# Fitting a minibinder to an HPt domain

The surface this binder covers is made of helices and an adjoining loop, with oily and aromatic side chains lying among charged and polar ones. It belongs to an HPt domain-containing protein from Puniceicoccales, and the 71-residue minibinder meets it mainly with its second and third helices.

Target sequence: MDQISEIDGIEYDRDLPLFDGDHFSGVFDPENPDARKSLLLEIFGLFREECGSRVEAVERFLGQAADTVYRENIHFIAGSAANLGMARLAGLCRGVEQAIIVGRTFDLSACRVALRWEYESSCEAFSADPLVR

Starting binder: GRRRKERLKKLLRLLLKKMRYIGNDYFRQFLKFFSKIIDNNDDDDDDDDFEFLFKLFLKVVKKFRRRERER

Modelled complex:
């Protein structure tokens, strides 16, 4: 499965890459791939530590409408994913933020499923990329 | 938030000026990566993506300091 289904009330570009290969363009010394891979693994480790718990918190949210904590967790994931080039996950989270900001009702149950799927898929794509592996 | 971000940017610029004296390729590449990410971020709002970057900076600096002590 390459894409999650549409989510009522959430707008994001589902064709965005799971990992944007151009995100790190021009950043790393081509002569030292071991240092690059070690650094990217450290960044990824922190990402999983910080965002993994927040995805879990959003997943376990039982309220009927997104609250401040929900929005803060989504916002953190959005920025962190963007920093690692996980364009689709960032796009999903920004779409959720936009819905909250404008007061649009959205399908919280579908969002929970989509967030877990995009998070895991983006992590898999990142860790499998030749820049990291 | 915004003041912590500006202090971090100042520290980063100082480290980048010293970069040629840093023998650790890992730390040099980190500084380049971090500089690019900081330059690309929106400066208008205090947000949680800066908190991730701050935690990342501290984690890498601690690792670098440990390696220097063990030399």
């Amino acid at each position: 499965m390459d894409q999650i289904s549409e989510i009522d009330g959430i707008e994001y570009d589902r064709d965005l890459p799971l990992f944007d290969g151009d995100h790190f363009s021009g950043v790393f010394d081509p002569e030292n791939p071991d240092a690059r891979k070690s650094l990217l693994l450290e960044i990824f480790g922190l990402f999983r530590e910080e965002c993994g718990s927040r995805v879990e918190a959003v997943e376990r949210f039982l309220g009927q409408a997104a609250d401040t904590v929900y929005r803060e967790n989504i916002h953190f994931i959005a920025g962190s994913a963007a920093n690692l080039g996980m364009a689709r996950l960032a796009g999903l989270c920004r779409g959720v933020e936009q819905a909250i900001i404008v007061g649009r009702t959205f399908d919280l149950s579908a969002c929970r499923v989509a967030l877990r799927w995009e998070y895991e898929s983006s992590c898999e794509a990142f860790s499998a990329d030749p820049l990291v592996r | 938030g915004r003041r912590r971000k500006e202090r971090l940017k100042k520290l980063l610029r100082l480290l980048l000026k010293k970069m040629r004296y840093i023998g650790n390729d890992y730390f040099r590449q980190f500084l380049k990566f971090f500089s690019k990410i900081i330059d690309n971020n929106d400066d208008d709002d205090d947000d949680d993506d800066f908190e991730f970057l701050f935690k990342l900076f501290l984690k890498v600096v601690k690792k670098f300091r440990r390696r220097e002590r063990e030399r």

Nothing here is measured: both the structures and the effects on binding are computational predictions. Every substitution is in the binder, and each variant is compared with the parent sequence, meaning the best design up to that point.

## The target's loop and the helical face

What happens if Lys36, in the binder's second helix, changes to Phe? Binding is predicted to strengthen. The lysine touches the target's Val27 and hydrogen-bonds to the backbone of its Ser25. Phenylalanine gives up that bond but rests against the target's His23, Phe24 and Val27, while the binder's Gln29 gains contacts with the target's Asp29, Ala35 and Arg36. A ring probably suits this largely nonpolar stretch better than a charged chain does. Phe36 enters the parent sequence.

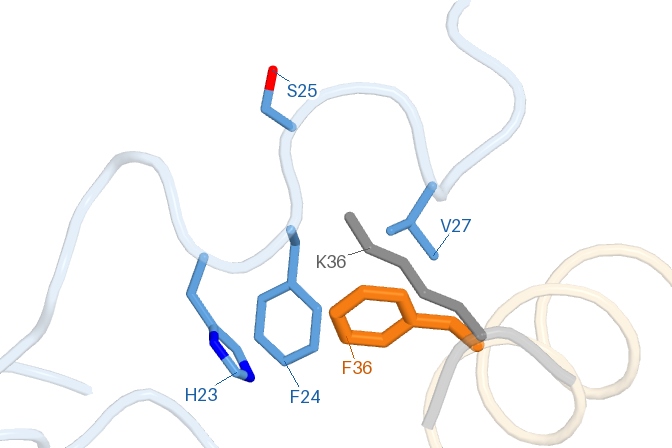
Lys36 to Phe beside the target's His23, Phe24, Ser25 and Val27, with the old side chain gray, the new one orange and the target's residues blue. The close-ups each come from a single predicted structure, whose polar contacts are dashed; a bond that most other predictions lack is treated as absent in the text.

Does it matter if Asp48, in the third helix, is lengthened to Glu? Predicted binding stays about the same. Aspartate only grazes the target's Glu72, His75 and Phe76, whereas glutamate settles against the last two. The charge is unchanged, and the closer fit seems to add little, so Asp48 stays.

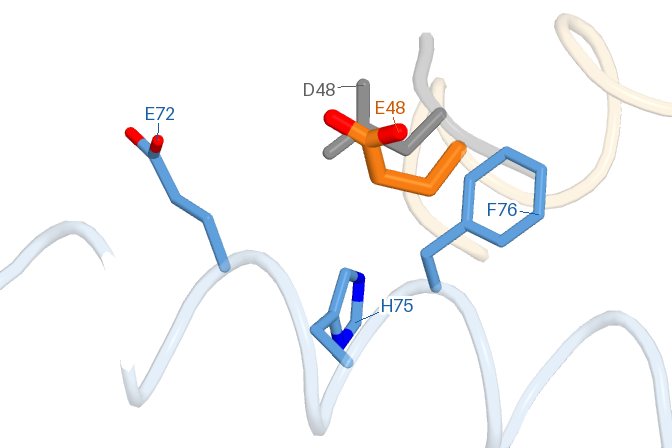
Asp48 to Glu, with the target's Glu72, His75 and Phe76.

What about Phe36 to Thr together with Phe52 to His? The pair is predicted to weaken binding greatly, and the variant cannot be placed reliably on the target. In the parent sequence, Phe36 covers the loop and Phe52, in the third helix, lies among the target's Ile43, Leu46, Phe47, Phe76 and Leu84. Both replacements are smaller and more polar, so either could spoil a hydrophobic fit.

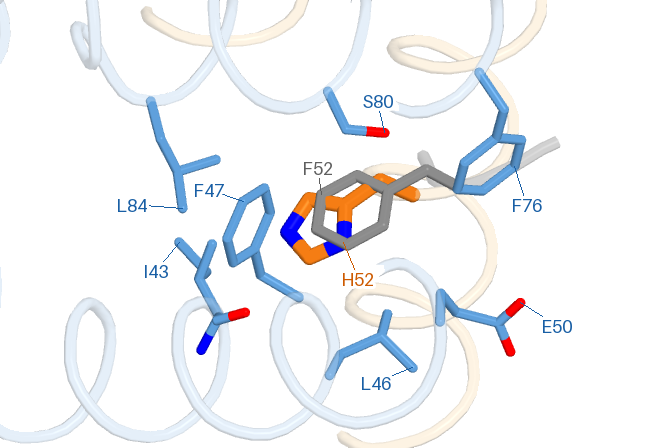
Phe52 to His, overlaid on the parent complex near the target's Ile43, Leu46, Phe47, Phe76 and Leu84.

How does the second helix respond to Phe33 to Leu and Phe36 to Asn? A large loss of binding is predicted, with no dependable arrangement of the two proteins. Phe33 normally meets the target's Phe24, Phe28 and Ile43, so the variant removes two neighboring rings from the same patch. Leucine is still oily but less broad, and asparagine is polar; their separate effects are unknown.

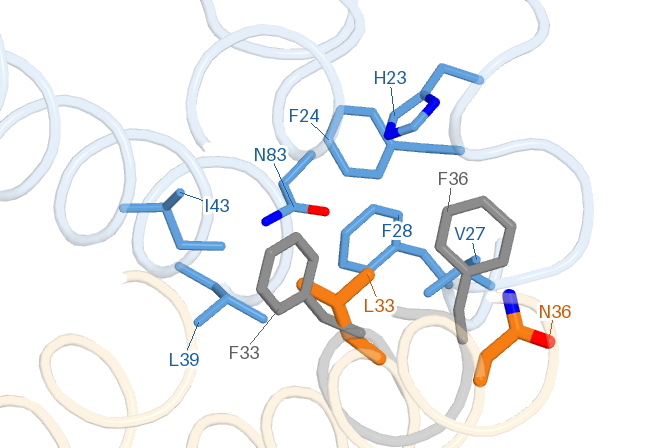
Phe33 to Leu and Phe36 to Asn, with target residues including His23, Phe24, Val27, Phe28 and Ile43.

What follows from combining Asp25 to Phe, Lys32 to Arg and Lys63 to Thr? Together they are predicted to weaken binding sharply, leaving the binder's placement uncertain. In the parent sequence, Asp25 touches the target's Asn32, Lys32 touches its Phe28, and Lys63 forms a salt bridge with its Glu42. A bulky ring at a polar site could be costly, as could threonine in place of a charged partner, but this variant singles out none of the three.

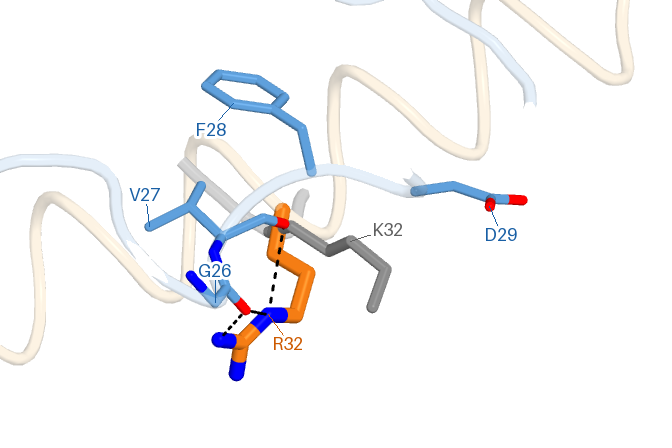
Lys32 to Arg, with the target's Gly26, Val27, Phe28 and Asp29.

## Side chains along the second and third helices

What if Phe30, Phe36 and Glu51 all change to Val? Predicted binding falls steeply, and no trustworthy complex emerges. The original residues contact the target's Leu39, its loop and its Phe76, respectively. Valine is short and branches close to the backbone, which helices tend to disfavor, so both reach and helix stability may suffer.

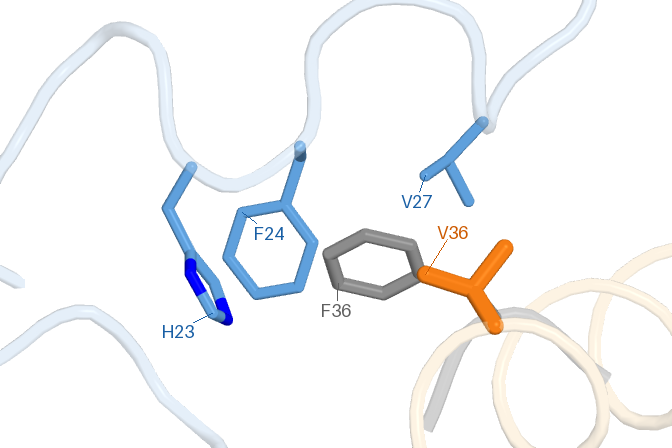
Phe36 to Val, with the target's His23, Phe24 and Val27.

And Phe52 to Val alone? This single substitution is predicted to weaken binding greatly, with no reliable position for the binder. Valine is hydrophobic too, but it is unlikely to span the space that the ring fills among the target's Ile43, Leu46, Phe47, Phe76 and Leu84. The site appears to need size and shape as well as oiliness.

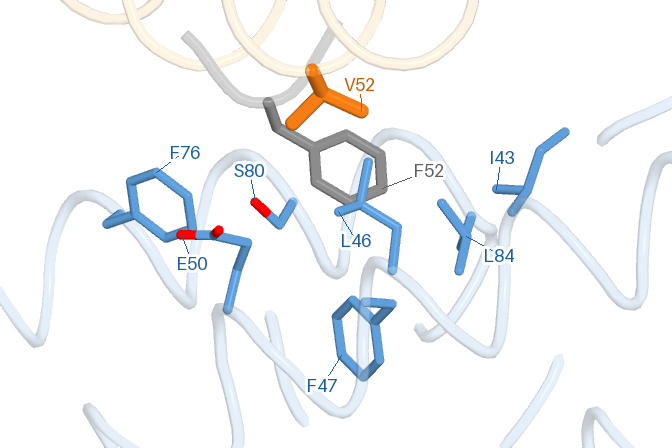
Phe52 to Val, overlaid on the parent complex near the target's Ile43, Leu46, Phe47, Phe76 and Leu84.

How does Phe36 to Val fare alongside Glu51 to Leu? The prediction is much weaker binding, again without a convincing complex. The variant shrinks the side chain covering the target's His23, Phe24 and Val27 and removes a charge beside its Phe76. Leucine sits well in helices, yet the pair still does badly, and either substitution could be responsible.

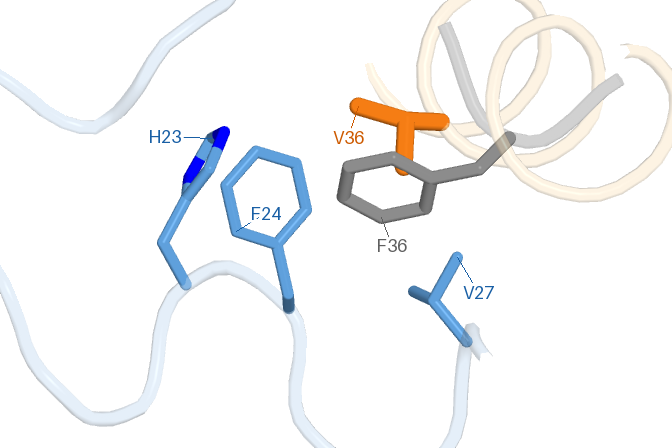
Phe36 to Val, overlaid on the parent complex beside the target's His23, Phe24 and Val27.

What does Glu51 to Val do by itself? It is predicted to weaken binding severely, and the binder's position becomes uncertain. Glutamate's contact with the target's Phe76 hardly explains so large an effect. Its length, charge or preference for helices may matter. Since this substitution suffices for a large loss, the earlier three-valine variant tells us little about positions 30 and 36.

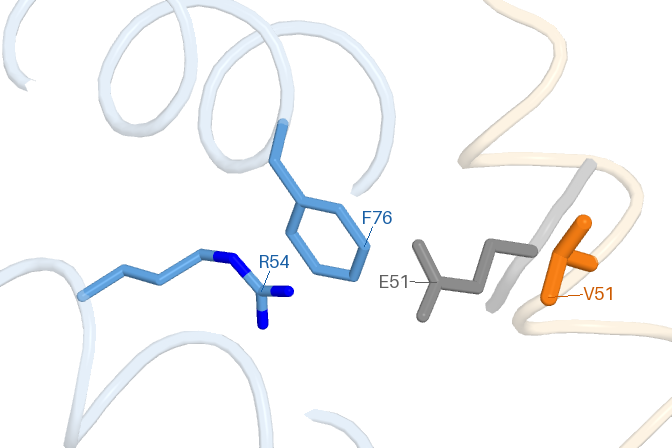
Glu51 to Val, overlaid on the parent complex near the target's Arg54 and Phe76.

## The loop backbone and the rim

What is the effect of Lys32 to Arg on its own? It is predicted to strengthen binding. Lysine touches only the target's Phe28, while arginine lies along Val27, Phe28 and Asp29 and hydrogen-bonds to the backbone of Val27. Its flat tip, rich in hydrogen-bond donors, seems well matched to an exposed loop backbone. Arg32 joins the parent sequence, and the earlier loss that included it probably involved Phe25, Thr63 or both.

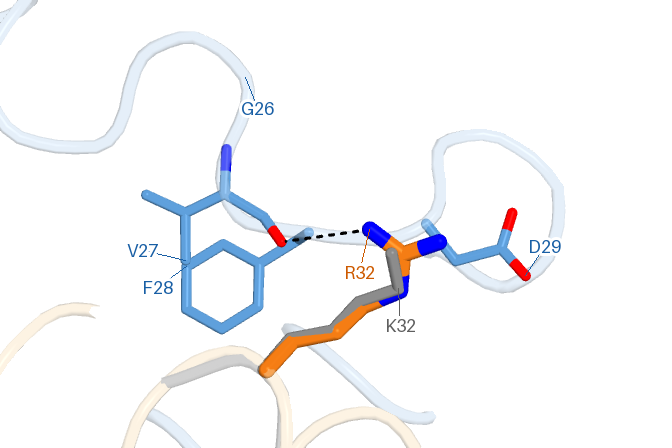
Lys32 to Arg, with the target's loop from Gly26 to Asp29.

What comes of Asp25 to Pro and Tyr26 to Leu in the second helix, plus Asp49 to Ser in the third? The combination is predicted to strengthen binding greatly. Proline keeps the contact with the target's Asn32, and leucine keeps Leu39 while letting go of Ser38. Where aspartate touched the target's Gly79, serine hydrogen-bonds to its Asn83.

Elsewhere, the binder's Asp45 gains a hydrogen bond to the target's His75, Lys55 reaches its Leu46, and Leu56 shifts from its Leu46 to its Leu39. Phe52 loses touch with the target's Phe76 and Leu84. Removing two negative charges may help against an acidic target, but no one substitution can be credited. All three are carried forward.

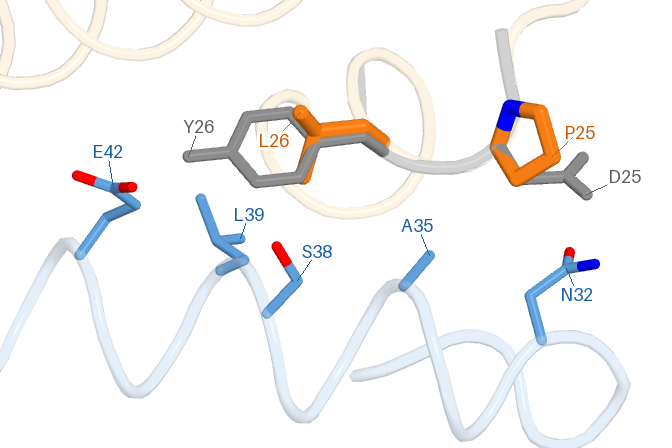
Tyr26 to Leu and Asp25 to Pro, with the target's Asn32, Ala35, Ser38, Leu39 and Glu42.

## Charged and polar positions across the interface

What if the third helix's Lys55 changes to Asn? A large weakening of binding is predicted, and the complex can no longer be modelled with confidence. Lysine lays its hydrocarbon stem against the target's Leu46 and pairs its charged tip with the target's Glu50. Short, neutral asparagine probably replaces neither interaction.

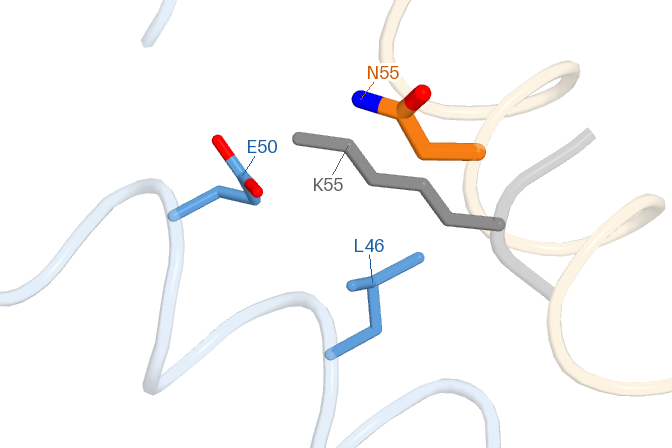
Lys55 to Asn, with the target's Leu46 and Glu50.

How about Asp45 to Gln, Phe52 to Ser and Lys55 to Glu, all in the third helix? These are predicted to weaken binding by a wide margin. The hydrogen bond from position 45 to the target's His75 disappears. Ser52 merely brushes the target's Phe76, abandoning Ile43, Leu46 and Phe47. Glu55 holds no lasting contact and carries the same charge as its predecessor's partner, Glu50. The result agrees with the single substitutions at 52 and 55, though the cost cannot be apportioned.

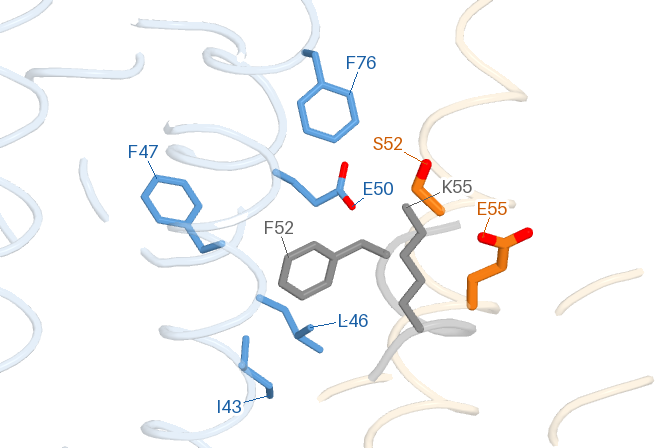
Phe52 to Ser and Lys55 to Glu, with the target's Ile43, Leu46, Phe47, Glu50 and Phe76.

What do Arg28 to His and Phe36 to Tyr do in the second helix? Binding is predicted to weaken greatly. Histidine loses arginine's salt bridge to the target's Asp29. Tyrosine keeps Val27 and hydrogen-bonds to the backbone of the target's His23, but no longer nestles against His23 and Phe24. Farther away, the binder's Asn41 and Ser49 lose their hydrogen bonds to the target's Asn83, and Asp45 loses its bond to His75. Either substitution might be shifting the binder, and a few new contacts elsewhere do not compensate.

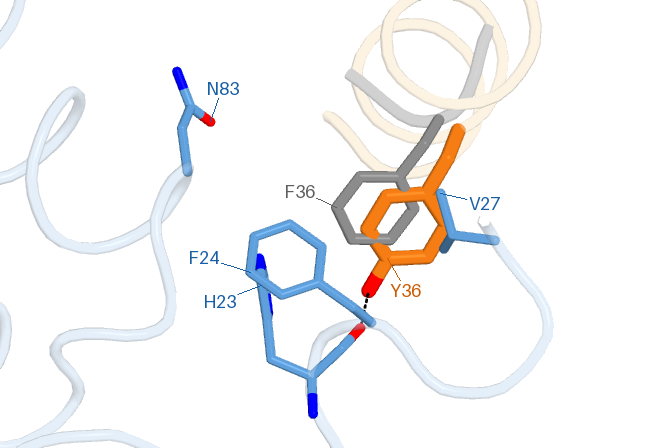
Phe36 to Tyr, with the target's His23, Phe24, Val27 and Asn83.

Does Asp44 to Leu, early in the third helix, make a difference? It is predicted to weaken binding. Neither side chain keeps a regular contact with the target, so direct interactions do not explain this. The binder's Asp45 parts from the target's His75, and Lys59 loses a salt bridge to the target's Glu49 while gaining contact with Glu42. Aspartate often stabilizes the start of a helix, so the effect may be indirect.

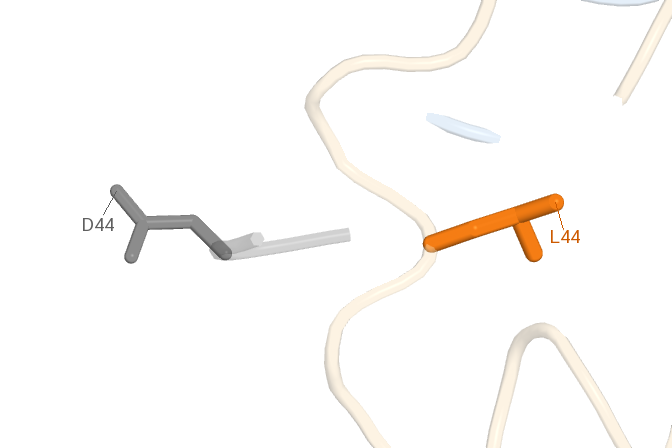
Asp44 to Leu, with the parent binder overlaid on the new complex and no target residue near enough to draw.

What happens with Phe30 to Leu and Lys63 to Met, one in each helix? The pair is predicted to strengthen binding. Leu30 keeps the contact with the target's Leu39. Met63 still rests against the target's Glu42, but gives up lysine's salt bridge to it and hydrogen bond to Ser38. The binder's Val60 now touches Glu42 too, while Leu56 leaves Leu39 and Lys59 loses its pairing with Glu49. Nonpolar packing may fit better here, although the contacts do not clearly account for the gain or say which substitution provides it. Both are kept.

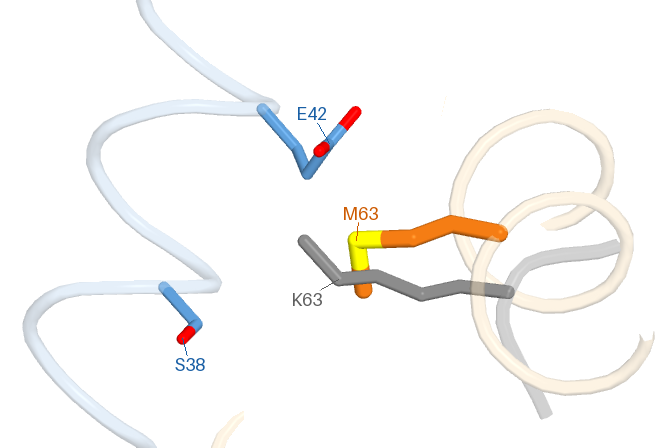
Lys63 to Met, with the target's Ser38 and Glu42.

## The whole interface

This last variant is the best overall, with a confidently modelled interface and much stronger predicted binding than the starting design. It carries Pro25, Leu26, Leu30, Arg32, Phe36, Ser49 and Met63.

Final binder: GRRRKERLKKLLRLLLKKMRYIGNPLFRQLLRFFSFIIDNNDDDDDDDSFEFLFKLFLKVVKMFRRRERER

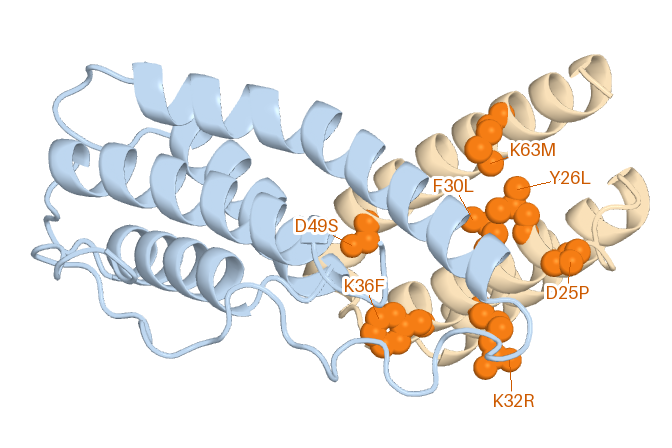
The final complex, with the target pale blue, the binder pale orange and side chains that differ from the start as orange spheres.

The predictions favor a hydrophobic center bordered by long charged side chains. On the binder's third helix, Phe52 and Leu56 cover the target's Ile43 and Leu46, with Phe52 also reaching Phe47. On the second, Phe33 and Phe36 cover the loop around the target's Phe24, and leucines at 26 and 30 meet its Leu39. The case for phenylalanine is clearest at 36 and 52, where single substitutions test it.

Around that center, the favored design places Arg32 and Gln29 against the target's loop backbone, and pairs Arg28, Lys55 and Lys59 with the target's Asp29, Glu50 and Glu42, respectively. Asn41 and Ser49 hydrogen-bond to the target's Asn83. Pro25 and Met63 suit the edges, though each is supported only in combination.

The predictions argue against small side chains at 52, losing the long positive side chain at 55, valine in place of Glu51 and leucine in place of Asp44. They also counsel caution in replacing Phe36, since every variant that does so fares much worse, albeit always with other substitutions present.